# Mutating a nanobody against a Mesorhizobium VbhA domain protein

The target is an antitoxin VbhA domain-containing protein from Mesorhizobium, possibly a single domain of it: MMGKQLQQRYMRVTDEKSSFLRDVCKTLRREYGYPAGSEQAMGIANEILALFESGLTDEESLLDAYRRGKV

The starting nanobody, numbered sequentially along its chain: QVKLEESGGGLVQAGRSLRLSCAASEHIDRFWFMGWFRQAPGKERESVAVILIGDDRTSYADSVKGRFTISRDNAKKTLYLQMNSLKPEDTAVYYCAAWERGPSGASSWGQGTQVTVSS

Structure prediction before any mutation:
Amino acid sequence: MMGKQLQQRYMRVTDEKSSFLRDVCKTLRREYGYPAGSEQAMGIANEILALFESGLTDEESLLDAYRRGKV
Amino acid sequence: QVKLEESGGGLVQAGRSLRLSCAASEHIDRFWFMGWFRQAPGKERESVAVILIGDDRTSYADSVKGRFTISRDNAKKTLYLQMNSLKPEDTAVYYCAAWERGPSGASSWGQGTQVTVSS
Repeated sequence: MMGKQLQQRYMRVTDEKSSFLRDVCKTLRREYGYPAGSEQAMGIANEILALFESGLTDEESLLDAYRRGKV
Repeated sequence: QVKLEESGGGLVQAGRSLRLSCAASEHIDRFWFMGWFRQAPGKERESVAVILIGDDRTSYADSVKGRFTISRDNAKKTLYLQMNSLKPEDTAVYYCAAWERGPSGASSWGQGTQVTVSS
């Protein structure tokens, strides 16, 4: 998450369309036990943004897709 | 680096069908999800269809629902887009893309294949 492109993606999640995506990321972060601001929490944001930009734009679809791909 | 190559584009009459193929250099089951995207002249690239690898759940843009079907063949390392009842508005360059699981959100993209639908 630590390159320039990844930081721009993280900022987009926190700034634009932000309340709903932020809630999704917060739900997942808490579900998996990651601290706010951790590398793992930023990883969630990157993966959620990838799903969102691919066309999954509702909370249920994003949560479900993230959870089903988690091993 | 994963390589993706689209094929199957061309010029077709409205109302006809095309099937696009995306050949991957790696086994498809290594990916988290894959999709088809398109870009018409003067417009931003938009999502057309996405498939979650593993359970094969799909999502479609409203403009293509009921007409387009995304699918895959693991043995052939190929993603497909079946496009039925084509409209002039479907004219675009179509791109295949794949995402791997991971904190970087890494994706791979093909070079695109042109689809032109004449009225």

All structures and binding effects here are computed predictions, with no experimental measurements behind them.

## 1. Leu52Phe and Arg101Glu

With Leu52Phe in CDR2 and Arg101Glu in CDR3, the variant comes out far behind the starting design in the prediction, with no reliable pose. Originally, Leu52 rests on target Ala65, while Arg101 forms a salt bridge with target Glu47. Reversing that charge could turn attraction into repulsion, though either mutation may be responsible.

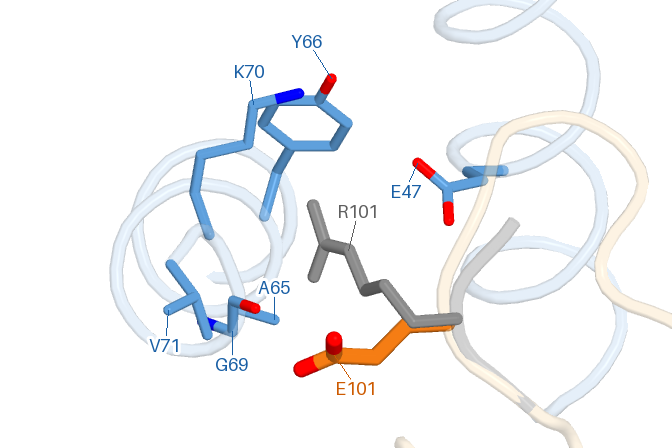
Arg101Glu overlaid on the earlier pose near target Glu47 and Tyr66, with the old side chain gray, the new one orange and target residues blue. The close-ups each come from a single predicted structure, whose polar contacts are dashed; some don't hold up in repeat predictions, and the text doesn't count them.

## 2. Gly102Leu

Gly102Leu, in CDR3, makes the modelled interaction much weaker. The glycine's backbone hydrogen-bonds to target Glu47, and the variant finds no convincing placement. The loop probably needs glycine's small size or backbone freedom here.

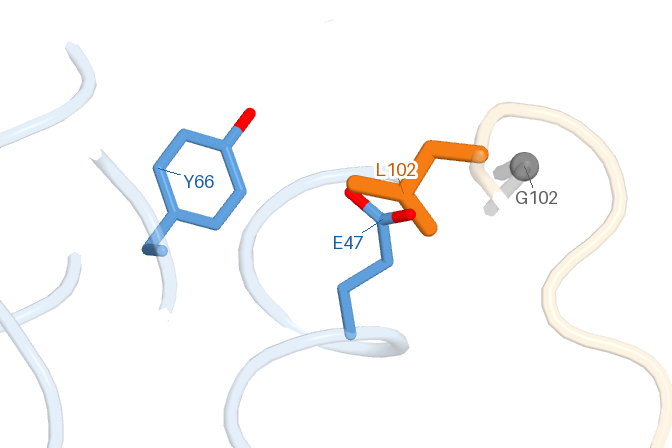
Gly102Leu overlaid on the earlier pose beside target Glu47 and Tyr66.

## 3. Leu52Lys and Ser59Asn

Predicted affinity is far lower with the CDR2 pair Leu52Lys and Ser59Asn, and the pose is uncertain. Ser59 only grazes target Gly55 and Leu56, so it has little to lose. The likelier problem is a charged lysine where leucine covered the target's nonpolar Ala65.

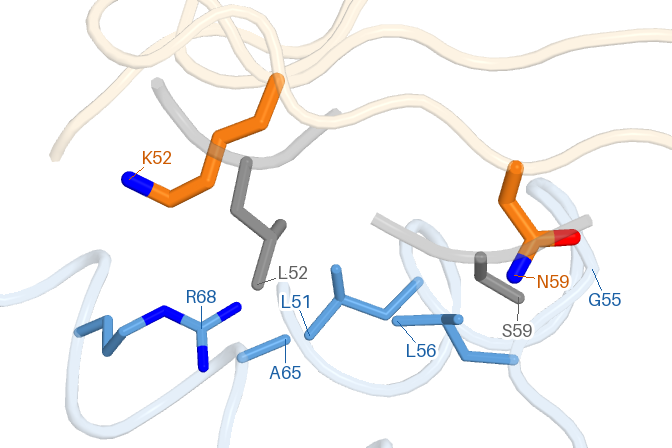
Leu52Lys and Ser59Asn with target Gly55, Leu56, Ala65 and Arg68.

## 4. Gly105Pro

Gly105Pro, in CDR3, outperforms the starting design in silico and becomes the baseline. Glycine's backbone hydrogen bond to target Arg9 gives way to proline packing against Asn46 and Glu47 on a target helix. The ring adds contact surface and may also stiffen the loop. Elsewhere, binder Trp32 gains a hydrogen bond to target Ala65's backbone, while binder Phe33 leaves target Ala50.

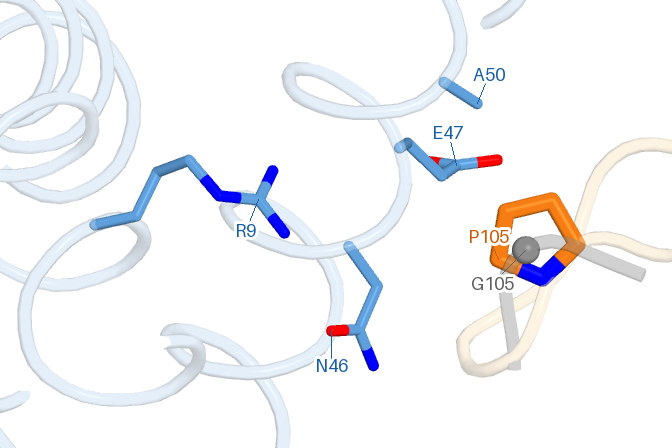
Gly105Pro with target Arg9, Asn46, Glu47 and Ala50.

## 5. Arg57Lys and Ser59Tyr

The CDR2 combination of Arg57Lys and Ser59Tyr is predicted to bind more tightly, and both join the baseline. Where serine scarcely reached the target, tyrosine lies against its Leu56 and Ser61 and hydrogen-bonds to its Asp64. Lysine gives up arginine's salt bridge to Asp64 and stays near the like-charged target Arg68. The aromatic packing plausibly outweighs that loss, but neither mutation is tested alone.

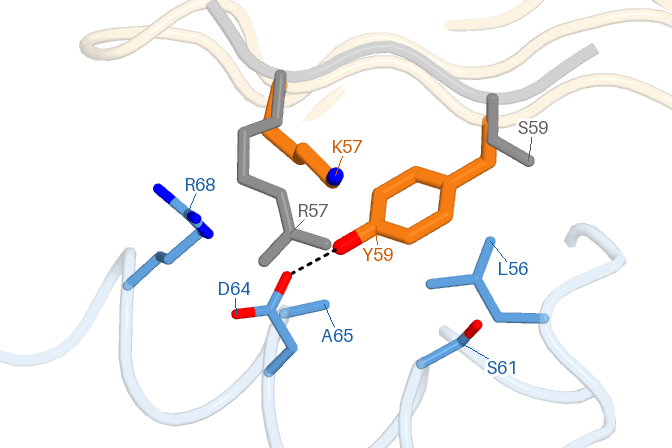
Arg57Lys and Ser59Tyr with target Leu56, Ser61, Asp64 and Arg68.

## 6. Leu52Lys

Alone, Leu52Lys falls far behind the baseline in the prediction and yields no dependable pose. Leucine packs against target Ala65 and Arg68, so lysine would put a positive charge on a nonpolar contact beside another positive charge. This mutation could by itself account for variant 3.

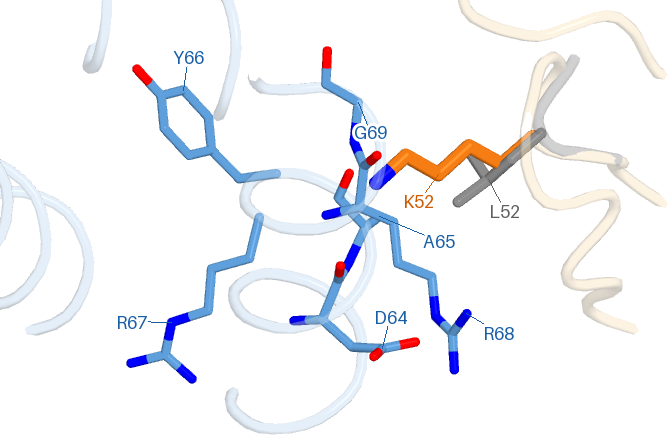
Leu52Lys overlaid on the earlier pose near target Ala65 and Arg68.

## 7. Trp32Arg and Tyr59Ser

Pairing Trp32Arg in CDR1 with Tyr59Ser sharply weakens the modelled interaction, leaving the pose unresolved. In the baseline, Trp32 covers target Glu47 and Leu51, and Tyr59 covers target Leu56 and Ser61. Arginine could in principle pair with Glu47, but that apparently cannot make up for removing both aromatic side chains.

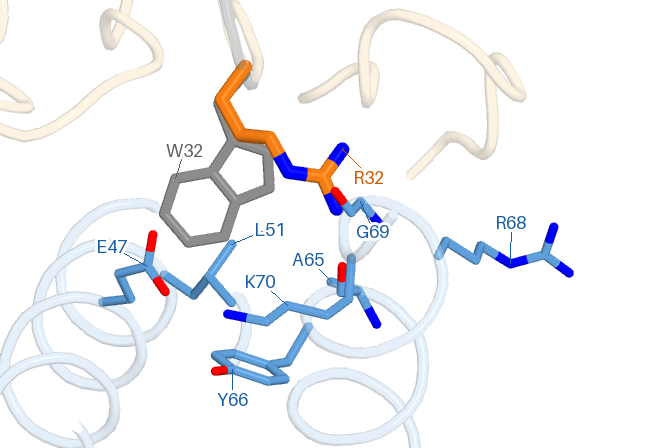
Trp32Arg overlaid on the earlier pose near target Glu47 and Leu51.

## 8. Gly102Leu and Pro105Tyr

Gly102Leu with Pro105Tyr underperforms badly in silico. Leu102 lacks glycine's hydrogen bond to target Glu47 and only brushes the surface. Of proline's target partners, Asn46, Glu47 and Ala50, tyrosine keeps just Asn46. Binder Arg101 and Pro103 also lose hydrogen bonds to the target, suggesting that the added bulk displaces the loop.

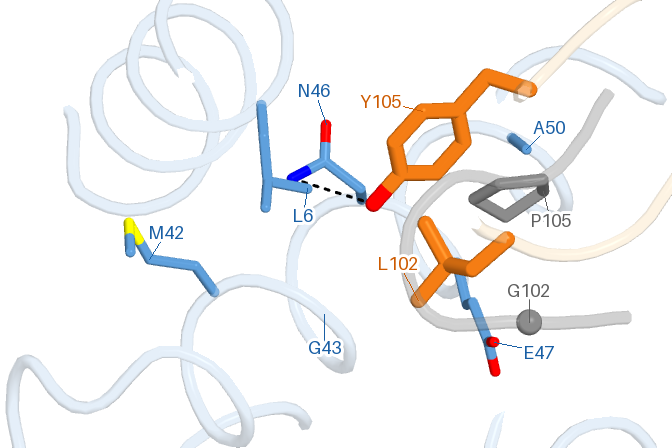
Gly102Leu and Pro105Tyr with target Leu6, Asn46, Glu47 and Ala50.

## 9. Tyr59Arg and Gly102Ile

The variant carrying Tyr59Arg and Gly102Ile is predicted to bind far more weakly, with no trustworthy pose. It removes the ring over target Leu56 and puts a branched side chain where glycine bonds to target Glu47. Given variant 2, the isoleucine alone might be enough.

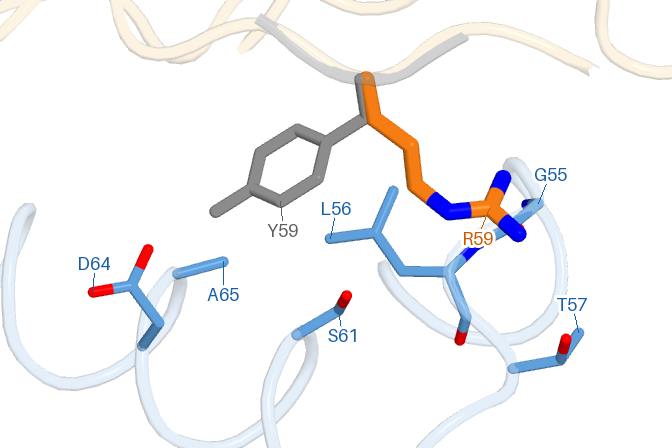
Tyr59Arg overlaid on the earlier pose near target Leu56, Ser61 and Asp64.

## 10. Val50Ile and Tyr59Trp

Val50Ile and Tyr59Trp, both in CDR2, come out ahead in the prediction and are carried forward. Isoleucine keeps valine's contacts with target Ser54 and Leu56. Tryptophan extends tyrosine's packing to target Ala65 and hydrogen-bonds to target Ser61 instead of Asp64. Binder Asp29, Leu52 and Lys57 also gain contacts, with target Lys70, Gly69 and Asp64 respectively. The larger side chains probably fill the interface better, though their contributions cannot be separated.

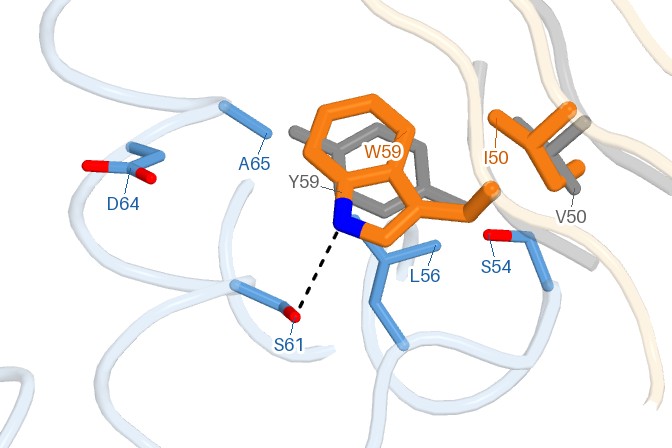
Val50Ile and Tyr59Trp with target Ser54, Leu56, Ser61 and Ala65.

## 11. Arg101Gly and Pro105Gly

Predicted affinity drops steeply with Arg101Gly and Pro105Gly. Gone are arginine's salt bridge to target Glu47 and its hydrogen bonds to the backbone of target Tyr66 and Gly69. Gly105 regains the bond to target Arg9 but sacrifices proline's packing. A glycine-rich CDR3 is probably also costlier to hold in place.

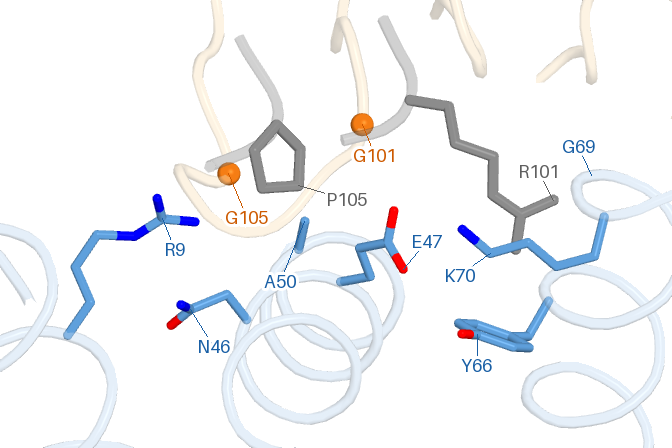
Arg101Gly and Pro105Gly with target Arg9, Glu47, Tyr66 and Gly69.

## 12. Asp55Arg and Gly102Ser

Combining Asp55Arg in CDR2 with Gly102Ser leaves the modelled interaction far weaker. Aspartate's salt bridge to target Arg68 becomes a likely repulsive meeting of positive charges. Serine, small as it is, fails to keep glycine's hydrogen bond to target Glu47.

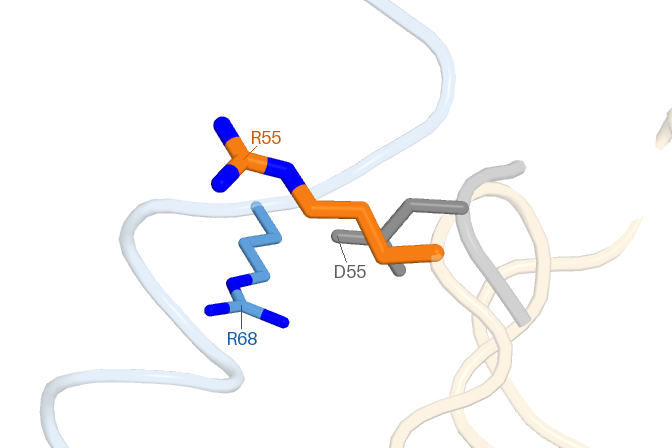
Asp55Arg beside target Arg68.

## 13. Pro103Ser and Pro105Leu

In CDR3, Pro103Ser plus Pro105Leu comes out behind in the prediction. Ser103 loses proline's backbone hydrogen bond to target Asn46 and makes no lasting contact. Leu105 still packs against target Asn46 and Glu47 but misses Ala50. The prolines may help by holding the loop in shape.

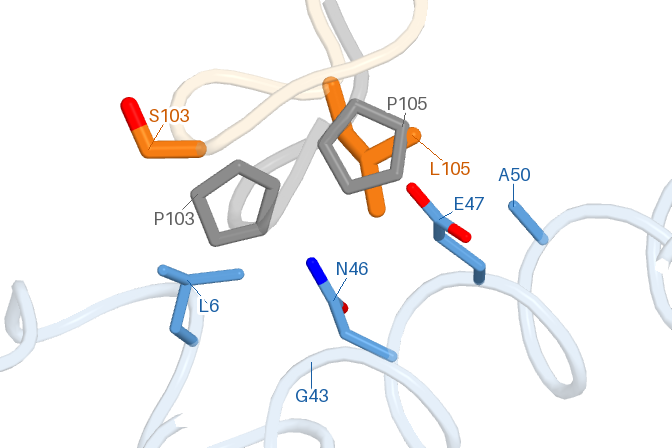
Pro103Ser and Pro105Leu with target Asn46, Glu47 and Ala50.

## 14. Leu52Phe and Asp55Glu

Leu52Phe with Asp55Glu is predicted to bind much more weakly. Phenylalanine stays on target Ala65 but trades the target's Arg68 and Gly69 for Leu51 and Leu56. Glutamate touches target Arg68 without forming aspartate's salt bridge. Both mutations preserve chemical character, so size and geometry seem to matter here.

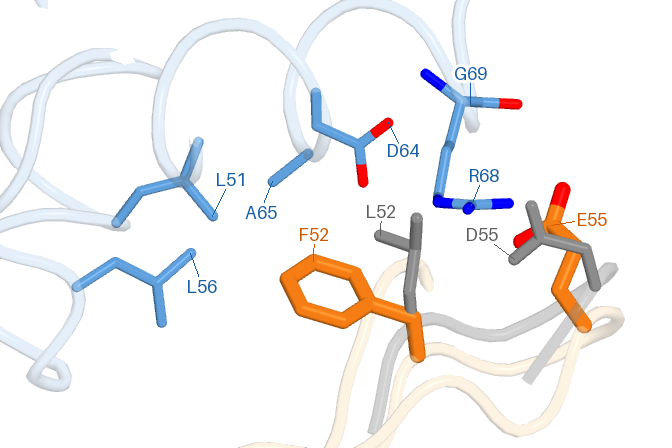
Leu52Phe and Asp55Glu with target Leu51, Leu56, Ala65 and Arg68.

## 15. Asp55Ile and Gly102Glu

In silico, Asp55Ile and Gly102Glu together underperform by a wide margin. Isoleucine cannot form the salt bridge and hardly reaches target Arg68. Glutamate replaces glycine's hydrogen bond with a negative charge close to target Glu47, where it is probably repelled.

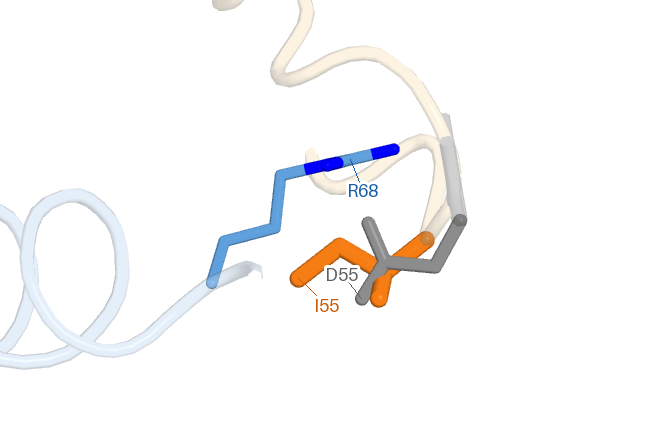
Asp55Ile beside target Arg68.

## 16. Arg101Tyr and Pro103Asn

With Arg101Tyr and Pro103Asn, predicted affinity is much lower. Tyrosine retains packing and a hydrogen bond at target Gly69, but loses arginine's links to target Glu47 and Tyr66. Asn103 lets go of target Asn46. CDR3 thus appears less well anchored to that helix.

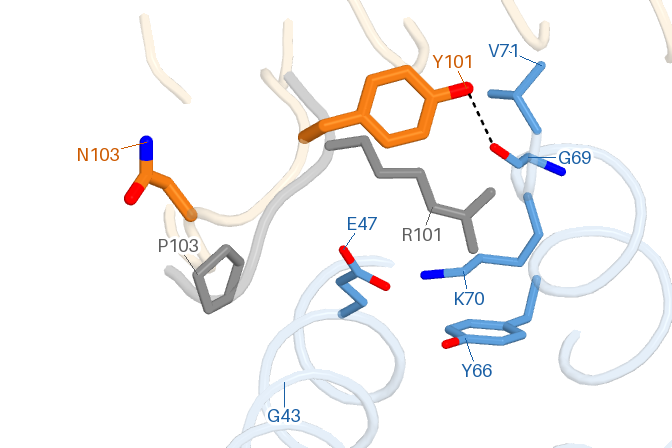
Arg101Tyr and Pro103Asn with target Glu47, Tyr66 and Gly69.

## 17. Trp32Asn

Trp32Asn alone puts the variant far behind in the prediction, without a credible pose. Small, polar asparagine presumably cannot replace the broad ring lying across target Glu47 and Leu51. This supports a role for the missing tryptophan in variant 7.

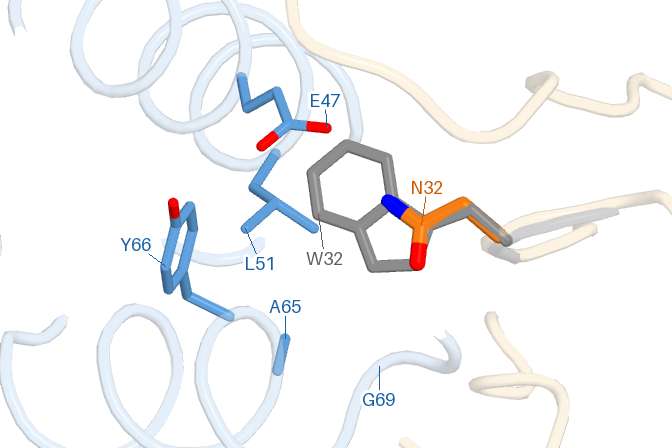
Trp32Asn overlaid on the earlier pose near target Glu47 and Leu51.

## 18. Leu52Tyr and Asp55Thr

The modelled interaction gets far weaker with Leu52Tyr and Asp55Thr. Like phenylalanine, tyrosine shifts toward target Leu56, keeping Ala65 but leaving Arg68 and Gly69. Neutral threonine only skims target Arg68, so the salt bridge disappears too. Either loss could contribute.

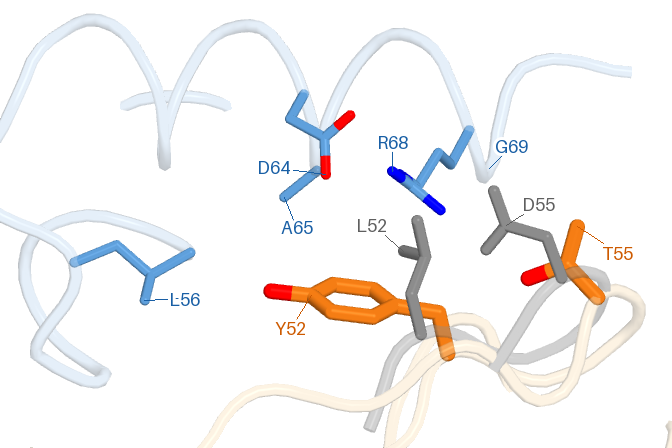
Leu52Tyr and Asp55Thr with target Leu56, Ala65, Arg68 and Gly69.

## 19. Ile50Gln and Ile53Thr

The CDR2 pair Ile50Gln and Ile53Thr underperforms the baseline in silico. Glutamine keeps isoleucine's packing on target Ser54 and Leu56 and adds a hydrogen bond to Ser54's backbone. Thr53 loses only a faint touch on target Lys70. These contacts do not explain the decline, although binder Asp29, Leu52 and Lys57 shed the contacts gained in variant 10.

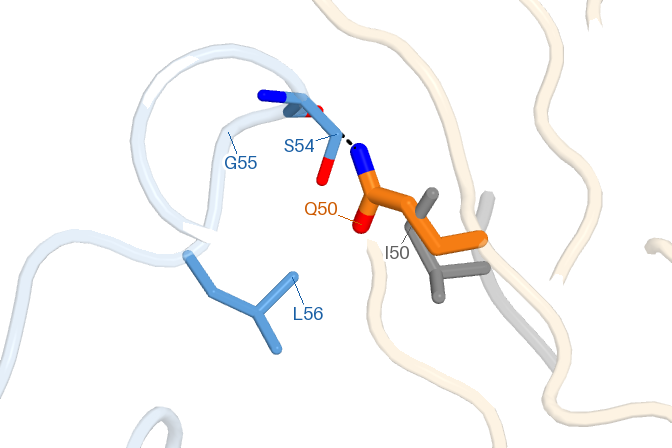
Ile50Gln with target Ser54, Gly55 and Leu56.

## The final design

Variant 10 is the best overall, carrying Val50Ile, Arg57Lys, Ser59Trp and Gly105Pro relative to the start. It is predicted to bind far more tightly than the starting nanobody, with moderate confidence in the modelled interface.

Its sequence is: QVKLEESGGGLVQAGRSLRLSCAASEHIDRFWFMGWFRQAPGKERESVAIILIGDDKTWYADSVKGRFTISRDNAKKTLYLQMNSLKPEDTAVYYCAAWERGPSPASSWGQGTQVTVSS

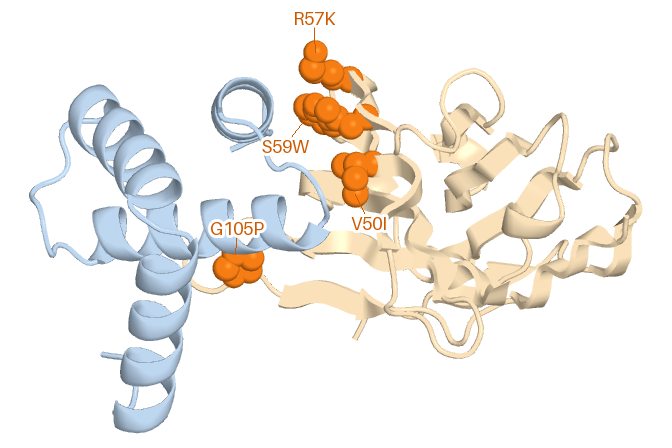
The final complex, with the target pale blue, the binder pale orange and side chains that differ from the start as orange spheres.

## What this target wants

Around target Glu47, the predictions favor tryptophan at binder position 32, glycine at 102 and proline at 105, each supported by a single mutation. Paired mutations also point to arginine at 101 for the salt bridge and proline at 103 for the backbone bond to target Asn46.

Across the target's Ser54 to Gly69 stretch, they favor nonpolar isoleucine at binder position 50, leucine at 52 and a large aromatic at 59. Binder Asp55 and Lys57 complement target Arg68 and Asp64 in the final model, while framework Phe37 and Ser47 meet target Ser54. Of these positions, only 52 is tested alone.

The predictions argue against replacing binder Trp32 or Gly102, putting lysine or an aromatic ring at 52, and disturbing the salt bridges from Asp55 and Arg101, whether by reversing a charge, removing it or lengthening the aspartate.